# Recognizing the flank of a helix: a minibinder for a SlyX homolog

A long helix offers a binder no deep pocket. On this one, from the SlyX homolog of Alphaproteobacteria, leucines, isoleucines and methionines lie interspersed with arginines, acids and glutamines. The chemical problem is to cover the nonpolar groups while accommodating the polar ones beside them.

Target sequence: MTAQDAHAARIDELEVRLIHQDKAIEDLNDVITRQWHAIDELKRRLEAMVGRMQAMEEGAHASTTDEPPPPHY

The starting binder has 91 residues and lays two helices along the site.

Starting sequence: MSKKSKEEEESEEELEELIELIKEFLENGEDNIDMVEVELDPTDEILEEAEELGADDIEEAAKAIQKAQKEEIKSTKEFKKKLEEILDKLQ

Co-folded model of the target and the binder:
């Protein structure tokens, strides 16, 4: 095995290791993208919950000041 | 205190579910950081060997991968911090 052959073999090995690292990052990016979508849904659920809690509090105050018409029997 | 309505009970249950989901996201974020961190040394070894061999294209690629790894860790830590702030407000 010549010195040039050994040098080229080391470069080939580094290229294989690079491909592995690049794939590991790509796979993790896919996971993170899915997590971002899940976080966006979480934010929508929290906003909806806060709105319902505010409406329940406002409804309680409105209920104490609201005068419905007399019921018909 | 007066008896809770069905709507109040359902809202409390949903809040508890969201709190547990946030805790799961925080745990997943820690796992993601760990996964990237275990790859930092292999990437640095590639970079060092590329520098020794004078393999400029590989050196440049390894530096780009290393930068991407560090950016992912930083981004995930920032998201975890935001989730921790939300969790503190809910509890």
């Amino acid at each position: 095995m010549t010195a040039q052959d050994a040098h080229a073999a080391r470069i080939d090995e580094l290229e294989v290791r690079l491909i592995h690292q690049d794939k590991a990052i790509e796979d993790l990016n896919d996971v993170i993208t899915r997590q971002w979508h899940a976080i966006d849904e979480l934010k929508r659920r929290l906003e909806a919950m806060v709105g319902r809690m505010q409406a329940m509090e406002e409804g309680a105050h409105a209920s104490t000041t609201d005068e419905p018409p007399p019921p018909h029997y | 205190m007066s008896k809770k309505s069905k709507e109040e009970e359902e809202s409390e249950e949903e809040l508890e579910e969201l709190i547990e989901l946030i805790k799961e996201f925080l745990e997943n974020g820690e796992d993601n950081i760990d996964m990237v961190e275990v790859e930092l040394d292999p990437t640095d070894e590639i970079l060092e060997e590329a520098e020794e061999l004078g393999a400029d294209d590989i050196e440049e690629a390894a530096k780009a991968i290393q930068k991407a790894q560090k950016e992912e860790i930083k981004s995930t830590k920032e998201f975890k911090k935001k989730l921790e702030e939300i969790l503190d407000k809910l509890q």

All structures and outcomes here are computed predictions, and none comes from a laboratory measurement. Each round mutates the template, meaning the best design so far, and is judged against it. Mutations always refer to the binder.

## Round 1: F25Y

Predicted affinity is essentially unchanged, and the template stays. Binder F25, in the first helix, rests against target A38, I39 and L42. Tyrosine keeps A38 and L42 but leaves I39, and its hydroxyl finds no hydrogen-bond partner on this nonpolar patch.

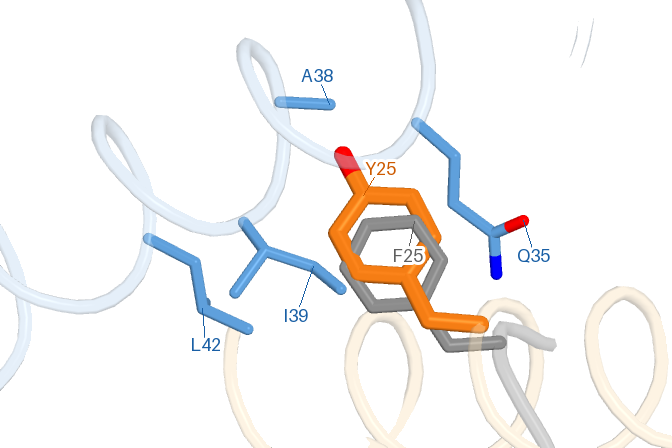
F25Y beside target Q35, A38, I39 and L42, with the old side chain gray, the new one orange and target residues blue. In every panel, a dashed line is a polar contact in that particular model; the text follows the consensus of the predictions, so the two can differ.

## Round 2: F25I+N28S

The calculation shows no preference, so neither mutation is kept. Isoleucine holds target A38 and I39 but falls short of L42. Binder S28 forms a hydrogen bond to target Q35, which asparagine only grazed. The changes may offset each other, or both may matter little.

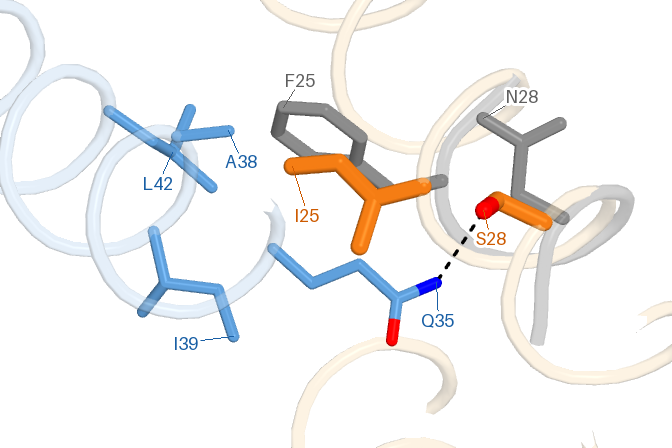
F25I+N28S with target Q35, A38, I39 and L42.

## Round 3: E45D

The predicted effect is negligible, and the template is retained. Binder residue 45 hardly reaches target R17 as either acid, so shortening it sacrifices no established interaction.

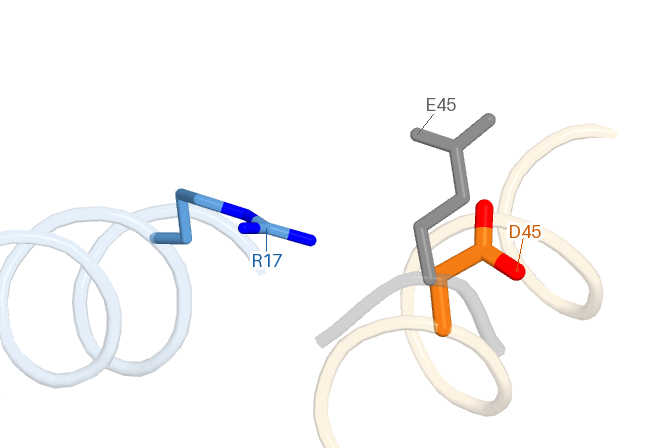
E45D near target R17.

## Round 4: I22V

Predicted binding holds level, and I22 stays. Both branched side chains meet target L42 from the first helix, suggesting that isoleucine's extra carbon adds little.

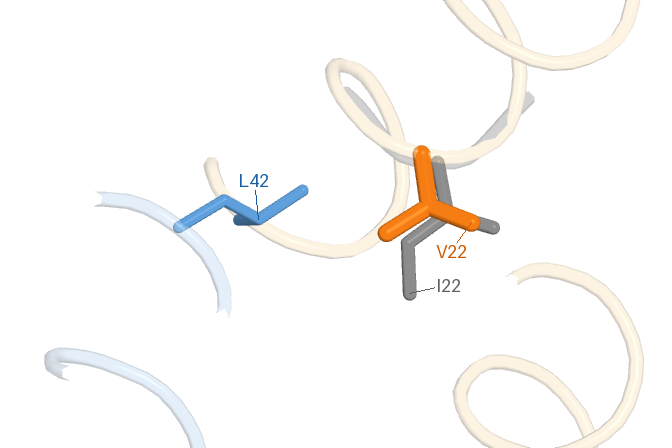
I22V against target L42.

## Round 5: E14K

This mutation is predicted to weaken binding and is discarded. Binder E14 forms salt bridges with target R45 and R52 while lying against M49. Lysine keeps the methionine contact but loses the bridges and brings positive charge toward the arginines, a likely source of the penalty.

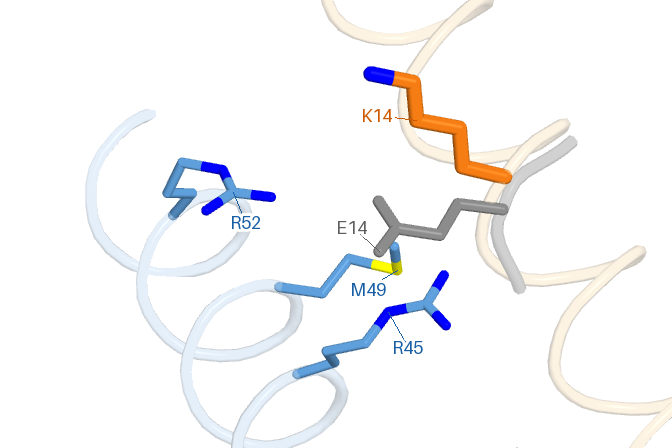
E14K among target R45, M49 and R52.

## Round 6: E49S+L53Y

Predicted affinity falls, and the pair is dropped. Near the end of the first helix, binder E49 pairs with target R10 and R17 and touches L14. Serine retains L14 but has only a hydrogen bond to R10 in place of the salt bridges. Binder Y53 preserves leucine's backbone hydrogen bond to target H7 and its contact with R10, adding packing against H7. Lost charge pairing is a plausible cause, although this round cannot separate the mutations.

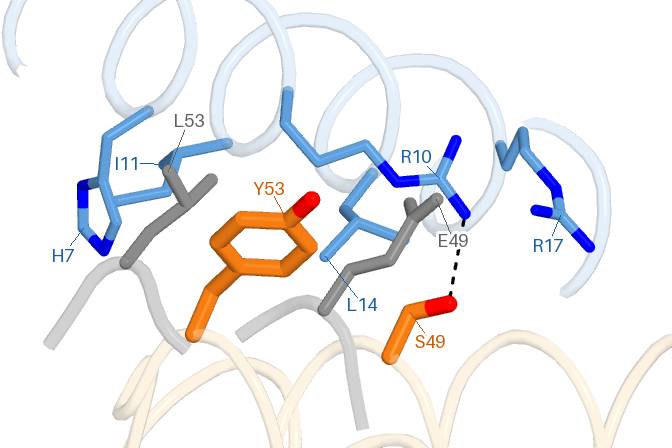
L53Y+E49S with target H7, R10, I11, L14 and R17.

## Round 7: E72V

The calculation is indifferent, leaving the template in place. In the second helix, binder E72 lies against target L28 and I32, presumably through its methylene groups. Valine suits such neighbors chemically, but is shorter and reaches only I32.

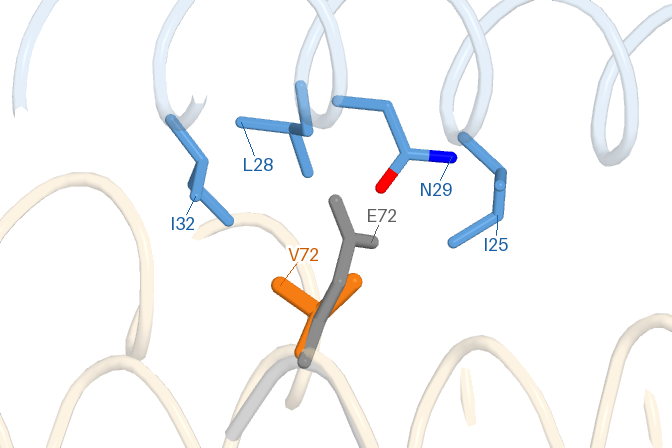
E72V facing target I25, L28, N29 and I32.

## Round 8: L53G

The mutation is predicted to destabilize the complex, so L53 remains. Glycine loses both the packing against target R10 and the backbone hydrogen bond to H7, which it now merely brushes. A substantial side chain may hold this end of the helix in position, and glycine's flexibility could also loosen it.

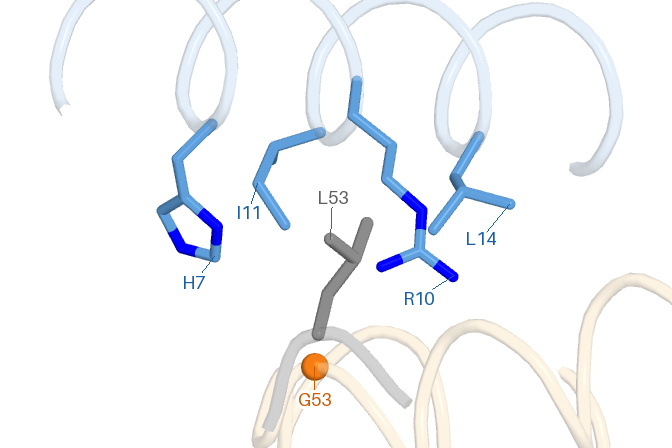
L53G beside target H7, R10, I11 and L14.

## Round 9: E17Q+Q69M

Predicted affinity scarcely moves, and the pair is set aside. Neutralizing binder E17 removes its salt bridge to target R45. Binder M69 settles against target I25, where glutamine only skimmed Q21 and I25, and binder E39 gains a backbone hydrogen bond with target Q21. These gains may balance the lost bridge.

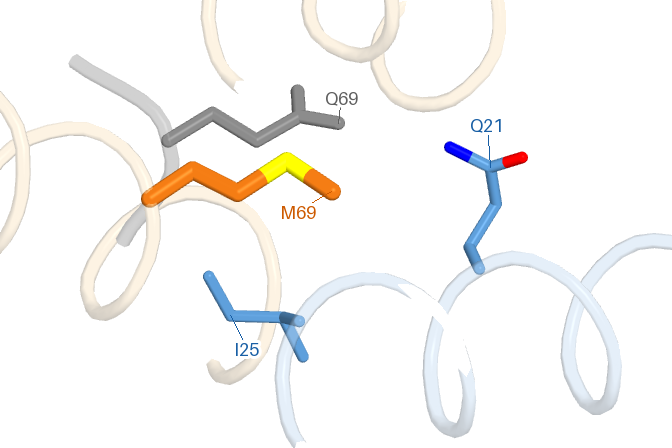
Q69M near target Q21 and I25.

## Round 10: S11L+T76E

The predicted effect is positive, and the double mutant becomes the template. Binder S11, early in the first helix, makes only glancing contact with target M49, R52 and M56. Leucine engages all of them and M53 as well. In the second helix, E76 lies against target I32, which threonine hardly reached. Covering the flexible, nonpolar methionines is an attractive explanation, but neither mutation is tested alone.

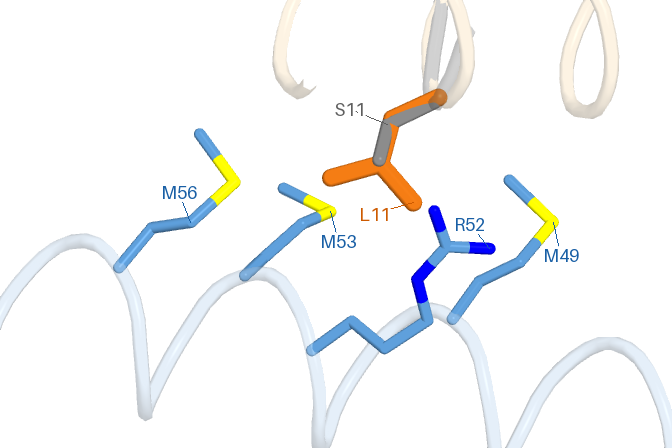
S11L among target M49, R52, M53 and M56.

## Round 11: E49S

The substitution is disfavored by the calculation and is not kept. Serine still touches target L14, but the salt bridges to R10 and R17 disappear, and binder E72 also loses contact with target I25. With L53 intact, this result supports the reading of round 6: position 49 appears to need the charge and reach of glutamate.

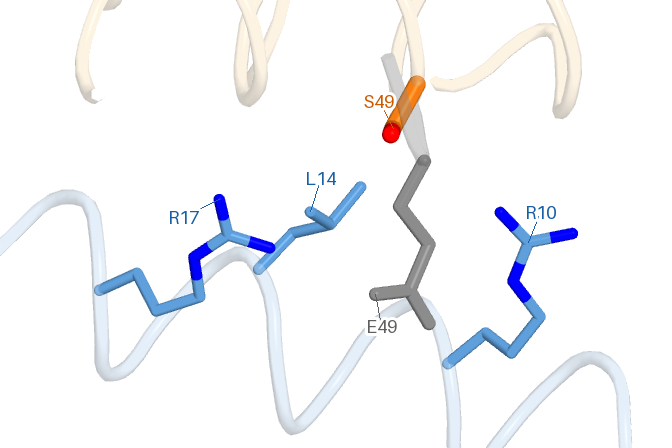
E49S with target R10, L14 and R17.

## Round 12: E72I

No appreciable change in affinity is predicted, so E72 stays. Isoleucine covers target I25, L28 and I32, just as glutamate does in this template. Elsewhere, binder I65 and A68 gain target I25 and binder E76 hydrogen-bonds to target Q35, while the E17 salt bridge and some second-helix contacts lapse. As with valine, greater hydrophobicity brings no net advantage.

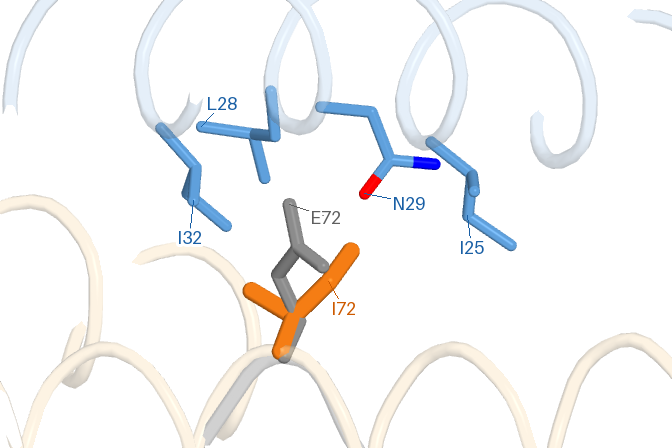
E72I with target I25, L28, N29 and I32, the old binder superimposed on the new pose.

## Round 13: L15A

Predicted affinity rises, and A15 enters the template. Binder L15 lies against target M49, whereas alanine scarcely reaches it, so the local contact does not explain the gain. Farther away, binder I65 and A68 meet target I25 and binder S75 meets I32. In exchange, contacts with target L42 and L28 thin, and binder T43 loses its hydrogen bond to target Q21. Removing bulk next to binder L11 may let the helices seat differently.

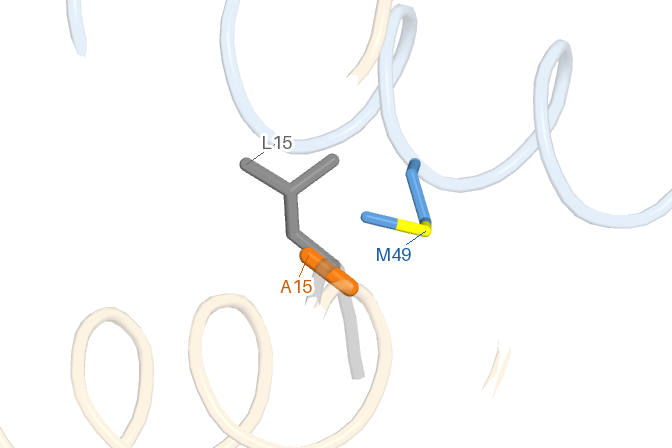
L15A beside target M49.

## Round 14: E39L+E52L

Together these have a negative predicted effect, and the template stands. Binder L39 gives up glutamate's hydrogen bond to target Q21 and touches A24 instead. Binder L52 loses a salt bridge to target R10 and finds no lasting partner. Binder T43 regains its bond to Q21 amid other shifts, apparently without compensating. Each leucine removes a polar interaction, and either or both could be responsible.

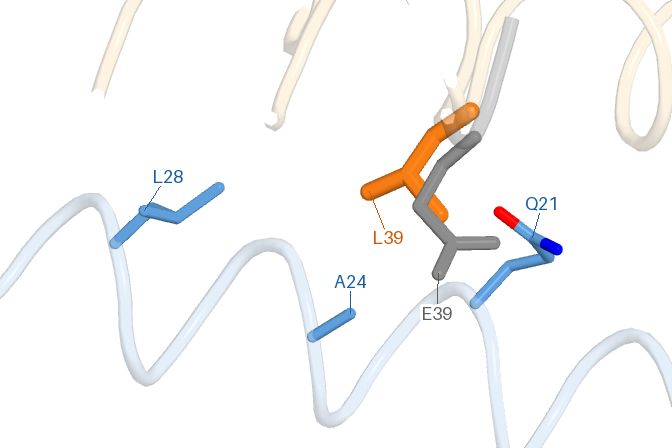
E39L near target Q21, A24 and L28.

## Round 15: E14L

Predicted affinity falls, and the mutation is abandoned. Leucine leans against target R45 but cannot replace the salt bridges to R45 and R52, and it leaves M49. Nearby, binder E10 loses its bridge to R52 and binder L11 loses target M56. Since both positive and neutral replacements are disfavored, the acid itself seems to matter.

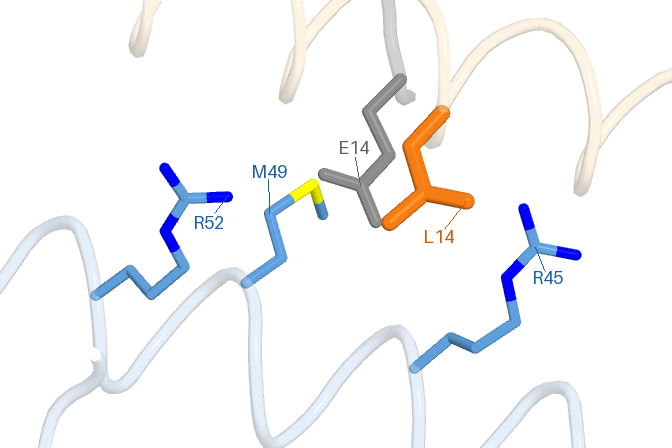
E14L with target R45, M49 and R52.

## Round 16: E45L+E72R

This pair is predicted to destabilize the complex severely and is rejected. Binder L45 remains at the fringe of target R17. Binder R72 keeps target I25 and I32 and gains a hydrogen bond to N29, but leaves L28. Binder I65 and A68 also lose target I25. Arginine may displace the second helix, or removing the acid near R17 may be costly. The contacts neither apportion the loss nor fully explain its size.

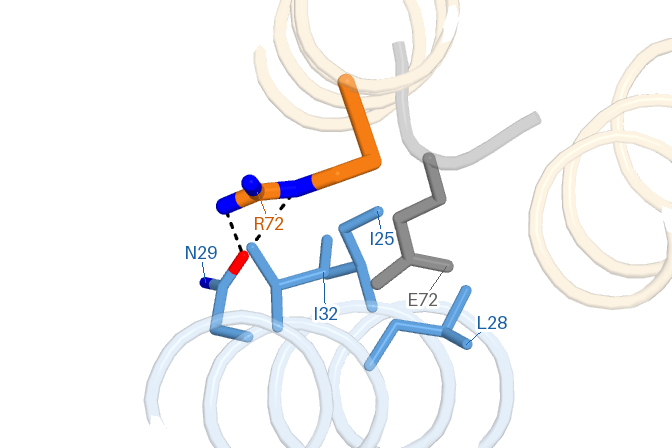
E72R facing target I25, L28, N29 and I32.

## Round 17: I65D

The mutation is predicted to strengthen binding and joins the template. Binder I65, in the second helix, contacts target L18, Q21 and I25. Aspartate keeps only I25 and sits near target D22, where the two negative charges should repel. Binder T43 recovers its hydrogen bond to target Q21, while some packing elsewhere is lost. That bond also returns in disfavored variants, so the contacts leave this gain unexplained.

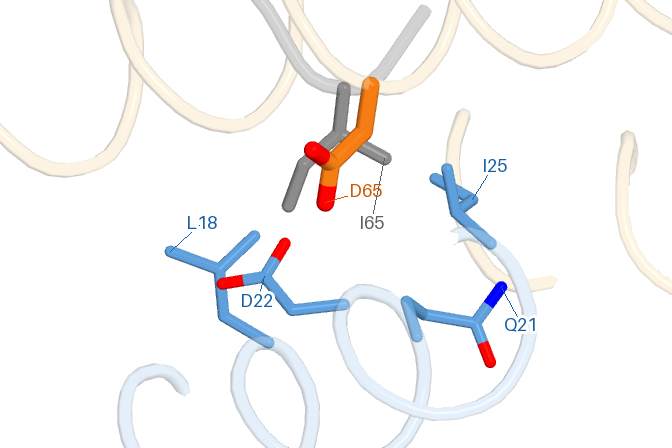
I65D among target L18, Q21, D22 and I25.

## Round 18: L21I

The predicted effect is neutral, and L21 is kept. Leucine rests against target L42 from the first helix, whereas its isomer only grazes L42 and R45. As at binder positions 22 and 25, the exact fit around L42 seems forgiving.

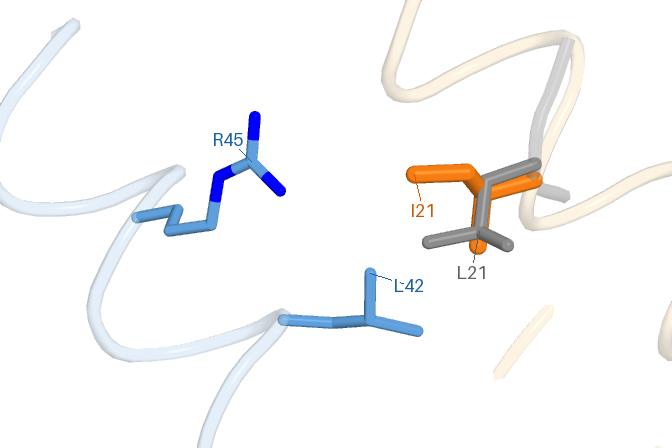
L21I near target L42 and R45.

## The resulting design

The best design is the template from round 17, carrying S11L+L15A+I65D+T76E. The calculation favors it over the start by a wide margin and models its interface with confidence.

Final sequence: MSKKSKEEEELEEEAEELIELIKEFLENGEDNIDMVEVELDPTDEILEEAEELGADDIEEAAKADQKAQKEEIKSEKEFKKKLEEILDKLQ

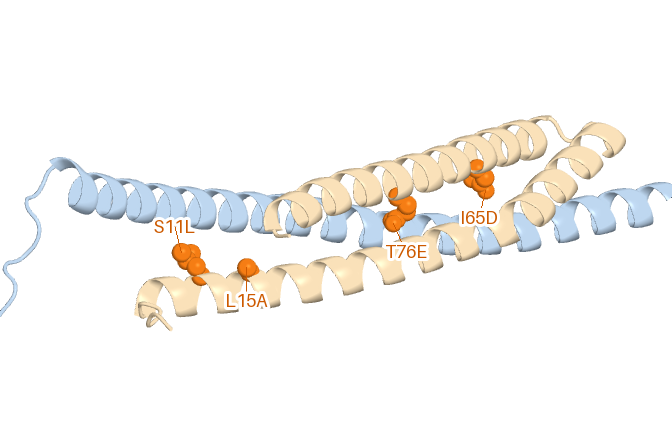
The whole final complex, with the target pale blue, the binder pale orange and side chains that differ from the start as orange spheres.

## What this target asks of a binder

The predictions favor acids opposite the target's arginines. The clearest cases are binder E14, facing target R45 and R52, and binder E49, facing R10 and R17. Binder L53 helps secure the end near target H7. At the opposite end, the favored design places leucine 11 against the methionine cluster and a small alanine at 15. L11 arrives together with E76, which ultimately hydrogen-bonds to target Q35, so the two share the credit.

Between the ends, binder E39 and T43 supply polar partners for target Q21, and E52 pairs with R10. Binder positions 21, 22 and 25 tolerate the similar hydrophobic or aromatic side chains tried. The second helix covers target I25, L28, I32, W36 and I39, with glutamate serving as well as valine or isoleucine at binder position 72. Aspartate is favored over isoleucine at 65, for reasons that remain unclear.

The calculation disfavors lysine or leucine at binder position 14, serine at 49, glycine at 53, the pair E39L+E52L and especially E45L+E72R. On this helix, the predictions favor adding nonpolar contact only where it leaves the principal charge pairs intact.